Tuning an antibody against a head-tail joining protein

The target is a head-tail joining protein from unclassified Caudoviricetes: MAQEEFYLPGNLTGIATSGQFNGPEEDSEASVIYEHERCVAAWLEYTLENEGVSTTRRIQILPQPRNALSHSILPAGAKYRLIANVGNRGFFRGRIIY

The starting antibody Fv, numbered sequentially along each chain, is: VH: EVQLVESGGGLVQPGGSLRLSCAASGFTFSEYIMSWVRQAPGKGLEWVSVIYVSGDTYYADSVKGRFTISRHNSKNTLYLQMNSLRAEDTAVYYCARSYLGMDVWGQGTTVTVSS VL: DIVMTQSPSFLSASVGDRVTITCRASQGISKYLAWYQQKPGKAPKLLIYAASFLESGVPSRFSGSGSGTEFTLTISSLQPEDFATYYCQQDGDDYTWTFGQGTKLEIK

Folding the sequences together gives this model.
């Protein structure tokens, strides 16, 4: 079972992004297990290349109380990153397991 | 390499005070939720207190008003100030890091409250 | 406060047995439940987080399931080193975290 860890600290602009990572080699069901403080919204963003055309989509990860679980389908062959709207002195942290 | 080491336990009379320390190493201390958990002799685990990354703190009812959790991020140290100690506070006190559960624990420090 | 009730409080089993420990929450806690193992004289060790995910380095014979108010820890084939006390713990309430009473597992 593959996993990706992430940590998105808060900042003055409120928006934080992770580095890019490769997702699964086949379309896969994934769990995003996270904790946060002061995070109001989060997304898993992915980019697909098809015949030289790049398309970008976002899977919404709704913030919940401090500990939460979100369930998503990850398309194969994409580059992924996390984006979160995290207040100053907040954070969004966790694991993606697929 | 990730370690938590508690200190400051000892023998104290009822009504006395102690301050426990927990030295953290091997991780970025300021980025983690930290807690204290205690265990009375022959008994189960009891959560005592938590301090969030934001600085917000919460306490079990059994210690509220008597115990204060705090942290000093630049010293990588968590504290528990214990006042108005009672015999029922006798326990091993553990500090723990929280990351999707309490994933790192110290070895504990013993507090004995006895006349 | 959310009260966590474990059953059984005491369990005796043989090596190779399948063992199940149950934990009930007094209120719904979604999947915000962890399981810990504690051997005598040692600090607790995290086994399972978010009801069903194994912490790194935990043997695959351990598994967790449940959501809401009822949760189970299962050991599929008991080993001699699994003699310990097991605790569930909720952190679905930001204001208090609570442990179950513990389940002492003895190996015959």
């Amino acid at each position: 079972m593959a996993q990706e860890e992430f940590y998105l600290p808060g900042n003055l602009t409120g928006i934080a992004t992770s580095g890019q990572f490769n997702g699964p080699e086949e379309d896969s069901e994934a769990s995003v297990i996270y904790e946060h403080e002061r995070c109001v919204a989060a997304w898993l963003e992915y980019t697909l290349e098809n015949e030289g055309v790049s398309t970008t989509r976002r899977i919404q990860i709704l913030p919940q109380p401090r500990n939460a679980l979100s369930h998503s389908i990850l398309p194969a062959g994409a580059k992924y990153r996390l984006i979160a709207n995290v207040g100053n002195r907040g954070f969004f942290r966790g694991r993606i397991i697929y | 390499e990730v370690q938590l080491v508690e200190s400051g336990g000892g023998l104290v009379q009822p009504g006395g005070s102690l301050r426990l320390s927990c030295a953290a190493s091997g991780f970025t201390f300021s980025e983690y939720i930290m807690s204290w958990v205690r265990q009375a002799p022959g008994k189960g685990l009891e959560w005592v207190s938590v301090i969030y990354v934001s600085g917000d703190t919460y306490y079990a009812d059994s210690v509220k008003g008597r115990f204060t959790i705090s942290r000093h991020n630049s010293k990588n140290t968590l504290y528990l100030q214990m006042n108005s100690l009672r015999a029922e506070d006798t326990a091993v006190y553990y500090c723990a890091r929280s990351y999707l559960g309490m994933d790192v624990w110290g070895q504990g420090t013993t507090v004995t409250v006895s006349s | 406060d959310i009260v966590m009730t474990q059953s059984p409080s005491f369990l005796s089993a043989s090596v190779g047995d399948r063992v199940t420990i149950t934990c009930r929450a007094s209120q719904g806690i979604s999947k915000y439940l962890a399981w810990y193992q504690q051997k005598p004289g040692k600090a607790p060790k995290l086994l399972i987080y978010a009801a069903s995910f194994l912490e790194s380095g935990v043997p695959s014979r351990f598994s967790g399931s449940g959501s809401g108010t009822e949760f189970t820890l299962t050991i599929s084939s008991l080993q001699p080193e699994d003699f310990a006390t097991y605790y569930c713990q909720q952190d679905g309430d930001d204001y208090t975290w609570t442990f179950g009473q513990g389940t002492k597992l003895e190996i015959k």

All structures and outcomes here are computed predictions, and none has been checked by measurement.

Problem: Could light-chain D91T and D94E, both in CDR-L3, give the binder a tighter hold on the target?

Solution: Yes, a tighter hold is predicted. Light-chain Asp91 hydrogen-bonds to target Asn67, and Asp94 forms a salt bridge with target Arg66. Both links disappear, with Thr91 only grazing Arg66, while heavy-chain Tyr99 gains contact with target Glu5. These contacts do not readily explain the gain. The mutant becomes the template, the best design so far, on which further changes are made.

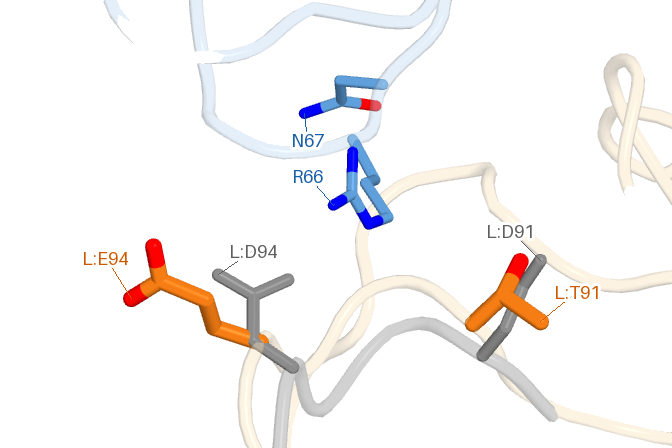
Light-chain D91T and D94E beside target Arg66 and Asn67, with old side chains gray, new ones orange and target residues blue. Throughout, dashed lines are the polar contacts of just the one model drawn; the discussion ignores those that don't recur across predictions.

Problem: Does the mutant with heavy-chain Y32F and S98G still hold onto the target as well as the template?

Solution: No, it is predicted to hold on far less well. In the template, CDR-H1 Tyr32 lies against target Arg93, and CDR-H3 Ser98 brushes target Glu35. The mutant cannot be placed reliably on the target. The missing tyrosine hydroxyl or a loop loosened by glycine could be responsible, and both changes are dropped.

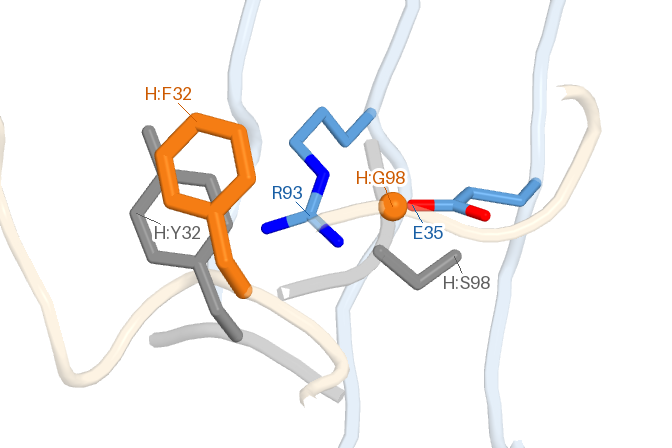
Heavy-chain Y32F and S98G with target Glu35 and Arg93.

Problem: Is there any binding benefit from heavy-chain E31R in CDR-H1?

Solution: No benefit and no harm are predicted. Both residues rest against target Tyr7 and make a backbone hydrogen bond with target Arg93. Neither contact needs a particular charge, which may be why the reversal is tolerated. The template stays.

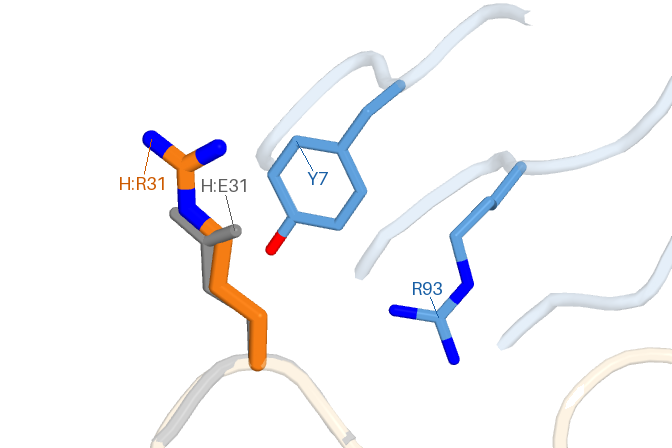
Heavy-chain E31R with target Tyr7 and Arg93.

Problem: Does heavy-chain S98K in CDR-H3 disrupt the binder's association with the target?

Solution: No, the model predicts that association is promoted. The short serine hardly reaches target Glu35, whereas the long, positive lysine forms a salt bridge with it. This charge pairing probably accounts for the gain, and Lys98 joins the template.

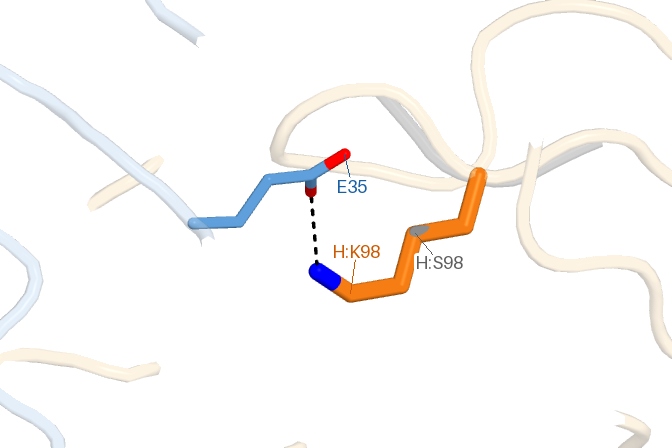
Heavy-chain S98K with target Glu35.

Problem: After heavy-chain Y32S and L100N, does the binder bind the target more or less avidly?

Solution: Far less avidly, the model suggests. CDR-H3 Leu100 nestles among target Ile33, Tyr34, Glu35 and Arg95, while heavy-chain Tyr32 leans on target Arg93. The polar replacements probably give up much of this packing, but no trustworthy pose emerges to show it. Neither change is kept.

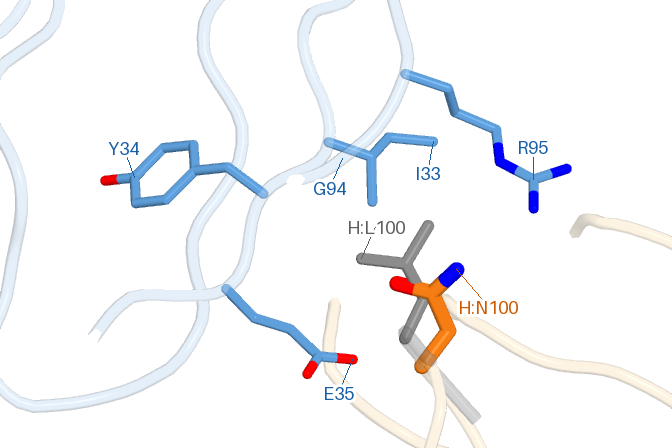
Heavy-chain L100N with target Ile33, Tyr34, Glu35, Gly94 and Arg95.

Problem: Is binding to the target preserved in the light-chain Y49D mutant?

Solution: No, predicted binding is greatly reduced. This framework tyrosine lies against target Ile33 and Arg95 and hydrogen-bonds to the latter. Aspartate makes a salt bridge with Arg95 but loses Ile33, and the binder shifts position. A new charge pair apparently cannot make up for the ring's packing, so Tyr49 stays.

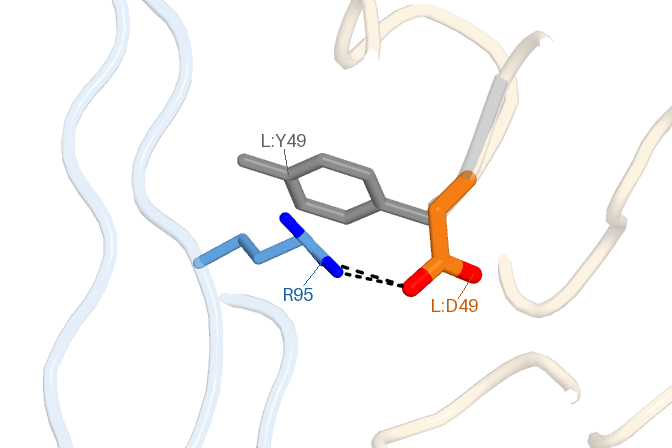
Light-chain Y49D with target Arg95, the old binder laid onto the new pose.

Problem: Could light-chain S30K in CDR-L1 tighten the binder's hold?

Solution: No, the predicted hold stays similar. The serine has no lasting contact with the target, and lysine only skims target Pro65. At this peripheral site the added charge finds no acidic partner, which may explain its lack of effect. The change is set aside.

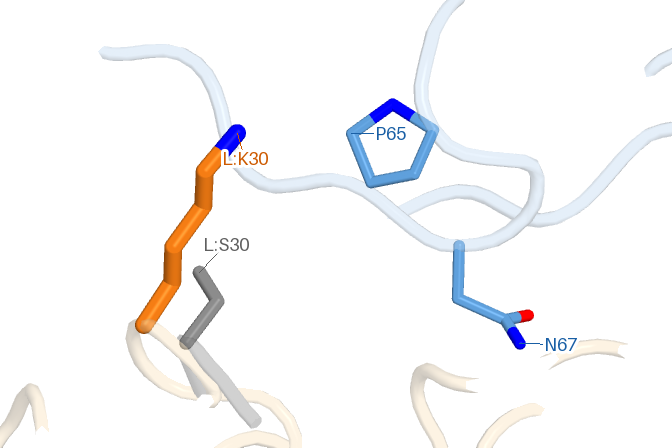
Light-chain S30K with target Pro65 and Asn67.

Problem: Does the light-chain Y32F mutant still hold onto the target as well as before?

Solution: Yes, about as well, according to the model. This CDR-L1 position loses its hydrogen bond to the backbone of target Asn67, but the ring still meets target Asn67 and Ala68. The hydroxyl therefore seems dispensable. The template is unchanged.

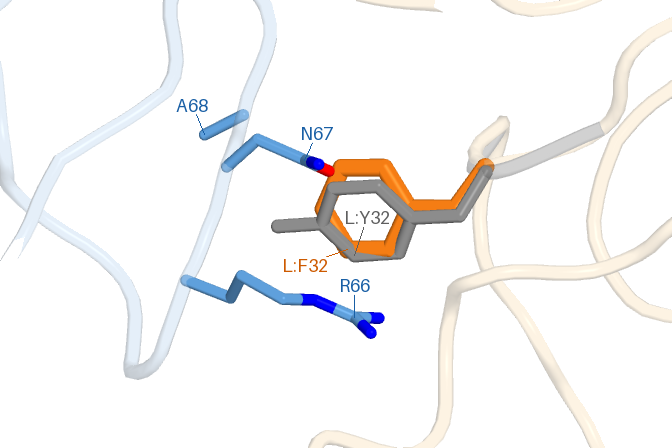
Light-chain Y32F with target Arg66, Asn67 and Ala68.

Problem: Does light-chain F53Q in CDR-L2 bring any binding benefit?

Solution: None; it is a predicted liability. Phenylalanine spans target Ser31, Ile33, Leu69 and Ile97, while glutamine keeps only the isoleucines. This largely hydrophobic patch seems better served by a broad ring than by a polar amide, and Phe53 is retained.

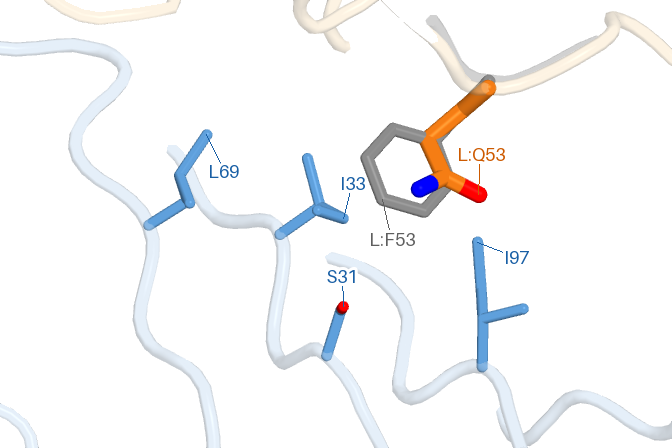
Light-chain F53Q with target Ser31, Ile33, Leu69 and Ile97.

Problem: Do heavy-chain L100Q and light-chain Y49Q disrupt association with the target?

Solution: Yes, modelled association is severely disrupted. Heavy-chain Gln100 still touches target Ile33 and adds a hydrogen bond to its backbone, but loses leucine's packing against target Tyr34, Glu35 and Arg95. Light-chain Gln49 loses Ile33 and scarcely reaches Arg95. Both changes thin the cover over the same patch, so either may contribute, and both are discarded.

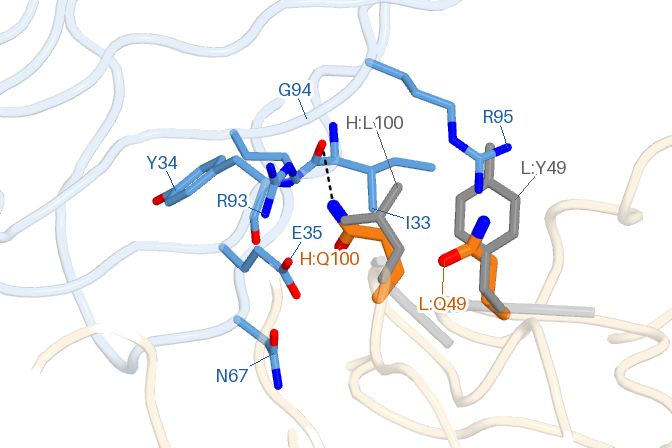
Heavy-chain L100Q and light-chain Y49Q with target residues including Ile33, Tyr34, Glu35 and Arg95.

Problem: After heavy-chain Y99W and light-chain F53K, is the target bound more or less avidly?

Solution: Much less avidly, by prediction. CDR-H3 Tyr99 hydrogen-bonds to target Glu5 and the backbone of target Gly94; tryptophan packs in the same place without either bond. Light-chain Lys53 hydrogen-bonds to target Ser31 but abandons target Leu69 and Ile97. Either loss could matter, and the template stands.

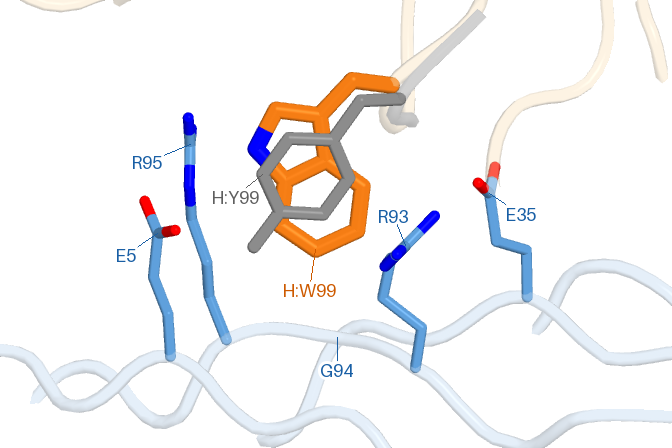
Heavy-chain Y99W with target Glu5, Glu35, Arg93, Gly94 and Arg95.

Problem: Is binding preserved in the light-chain E94M mutant?

Solution: Yes, predicted binding is essentially preserved. This CDR-L3 glutamate makes only glancing contact with target Arg66, and methionine finds no consistent partner, so there appears to be little to lose. The template keeps Glu94.

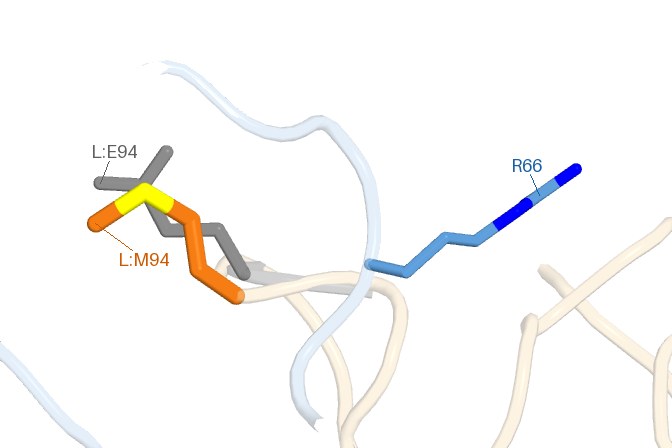
Light-chain E94M with target Arg66.

Problem: Could heavy-chain S54F and L100D give the binder a tighter hold?

Solution: No, a far looser hold is expected, and no dependable pose is found. Phenylalanine lacks the hydroxyl with which CDR-H2 Ser54 hydrogen-bonds to target Glu37. Aspartate in place of heavy-chain Leu100 would put a negative charge beside target Ile33 and Glu35. Both are plausible costs, and neither change is carried forward.

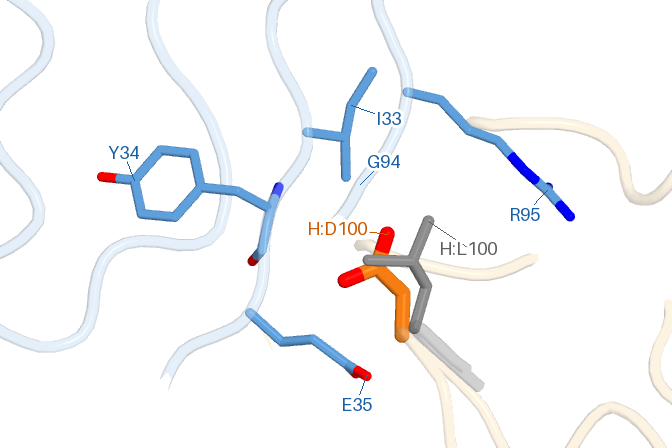
Heavy-chain L100D laid onto the earlier pose, with target Ile33, Tyr34, Glu35, Gly94 and Arg95.

Problem: Does the mutant with heavy-chain E31R and light-chain Y32T still hold on as well as the template?

Solution: Yes, and it is predicted to hold even better. Heavy-chain Arg31 keeps the contacts with target Tyr7 and Arg93. Light-chain Thr32 still touches target Asn67, but gives up the hydrogen bond there and the contact with target Ala68. The contacts leave the gain unexplained. E31R alone is neutral on an earlier template, but Y32T is never tested alone, so the credit belongs to the pair. Both enter the template.

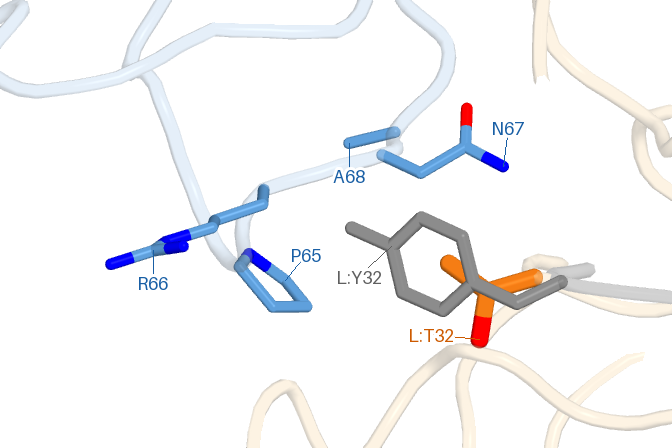
Light-chain Y32T with target Pro65, Arg66, Asn67 and Ala68.

Problem: Is there any binding benefit from heavy-chain Y99E?

Solution: None; the model makes it a major liability. Tyrosine lies across target Glu5, Arg93, Gly94 and Arg95, hydrogen-bonding to Glu5 and Gly94. Glutamate trades all this for a salt bridge with Arg95, and neighbouring heavy-chain Leu100 loses its backbone hydrogen bond with target Glu35. The ring and its hydrogen bonds seem worth much more than the charge pair, so Tyr99 stays.

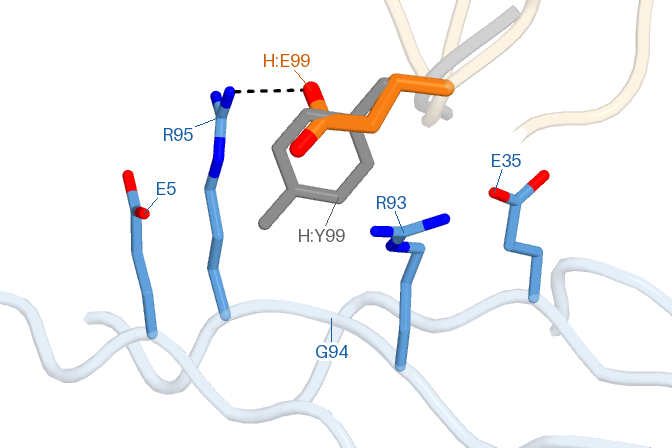
Heavy-chain Y99E with target Glu5, Glu35, Arg93, Gly94 and Arg95.

Problem: Do heavy-chain Y52K and V53S, both in CDR-H2, disrupt association with the target?

Solution: Yes, predicted association is weakened. Lysine touches target Glu37 as tyrosine does, and serine keeps valine's contacts with target Glu37 and Phe91 while adding a hydrogen bond to Glu37. The contacts offer no clear cause, though the loss of nonpolar bulk may matter. Both changes are dropped.

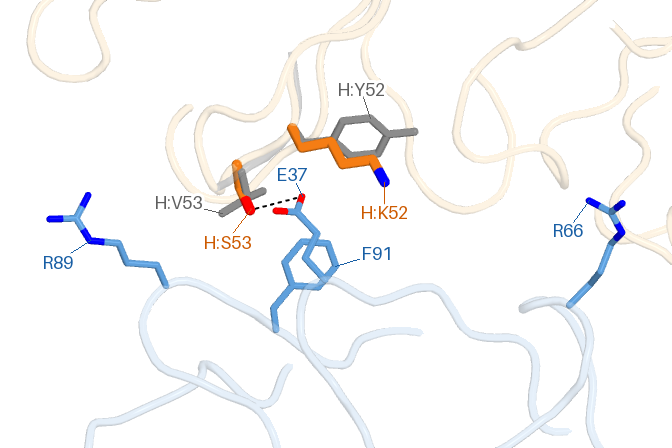
Heavy-chain Y52K and V53S with target Glu37, Arg66, Arg89 and Phe91.

The best design overall carries heavy-chain E31R and S98K with light-chain Y32T, D91T and D94E. It is predicted to bind far better than the starting antibody, and its interface is modelled with confidence.

Its sequence is: VH: EVQLVESGGGLVQPGGSLRLSCAASGFTFSRYIMSWVRQAPGKGLEWVSVIYVSGDTYYADSVKGRFTISRHNSKNTLYLQMNSLRAEDTAVYYCARKYLGMDVWGQGTTVTVSS VL: DIVMTQSPSFLSASVGDRVTITCRASQGISKTLAWYQQKPGKAPKLLIYAASFLESGVPSRFSGSGSGTEFTLTISSLQPEDFATYYCQQTGDEYTWTFGQGTKLEIK

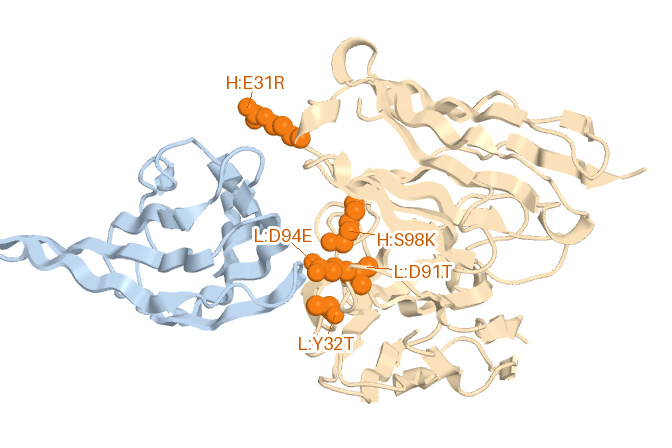
The whole final complex, with the target pale blue, the binder pale orange and side chains that differ from the start as orange spheres.

The predictions favor a binder that covers the target's strands around Ile33 and Arg93 to Arg95 with aromatic and hydrophobic side chains. Heavy-chain Tyr99 and light-chain Tyr49 each supply a ring together with hydrogen bonding, and light-chain Phe53 covers the adjoining nonpolar patch. Heavy-chain position 100 appears to want a hydrophobic residue such as leucine, although its polar replacements are only tested alongside other changes.

Around this core, the predictions favor lysine at heavy-chain position 98 to pair with target Glu35. On the weaker evidence of paired changes, they also favor keeping heavy-chain Tyr32 against target Arg93, and heavy-chain Tyr52, Val53 and Ser54 around target Glu37. Heavy-chain position 31 and light-chain positions 30, 32 and 94 are more forgiving and leave room to explore.

The changes to avoid are those that swap core packing for polar groups. In particular, replacing either core tyrosine with an acid sharply lowers predicted binding, even though it creates a salt bridge with target Arg95.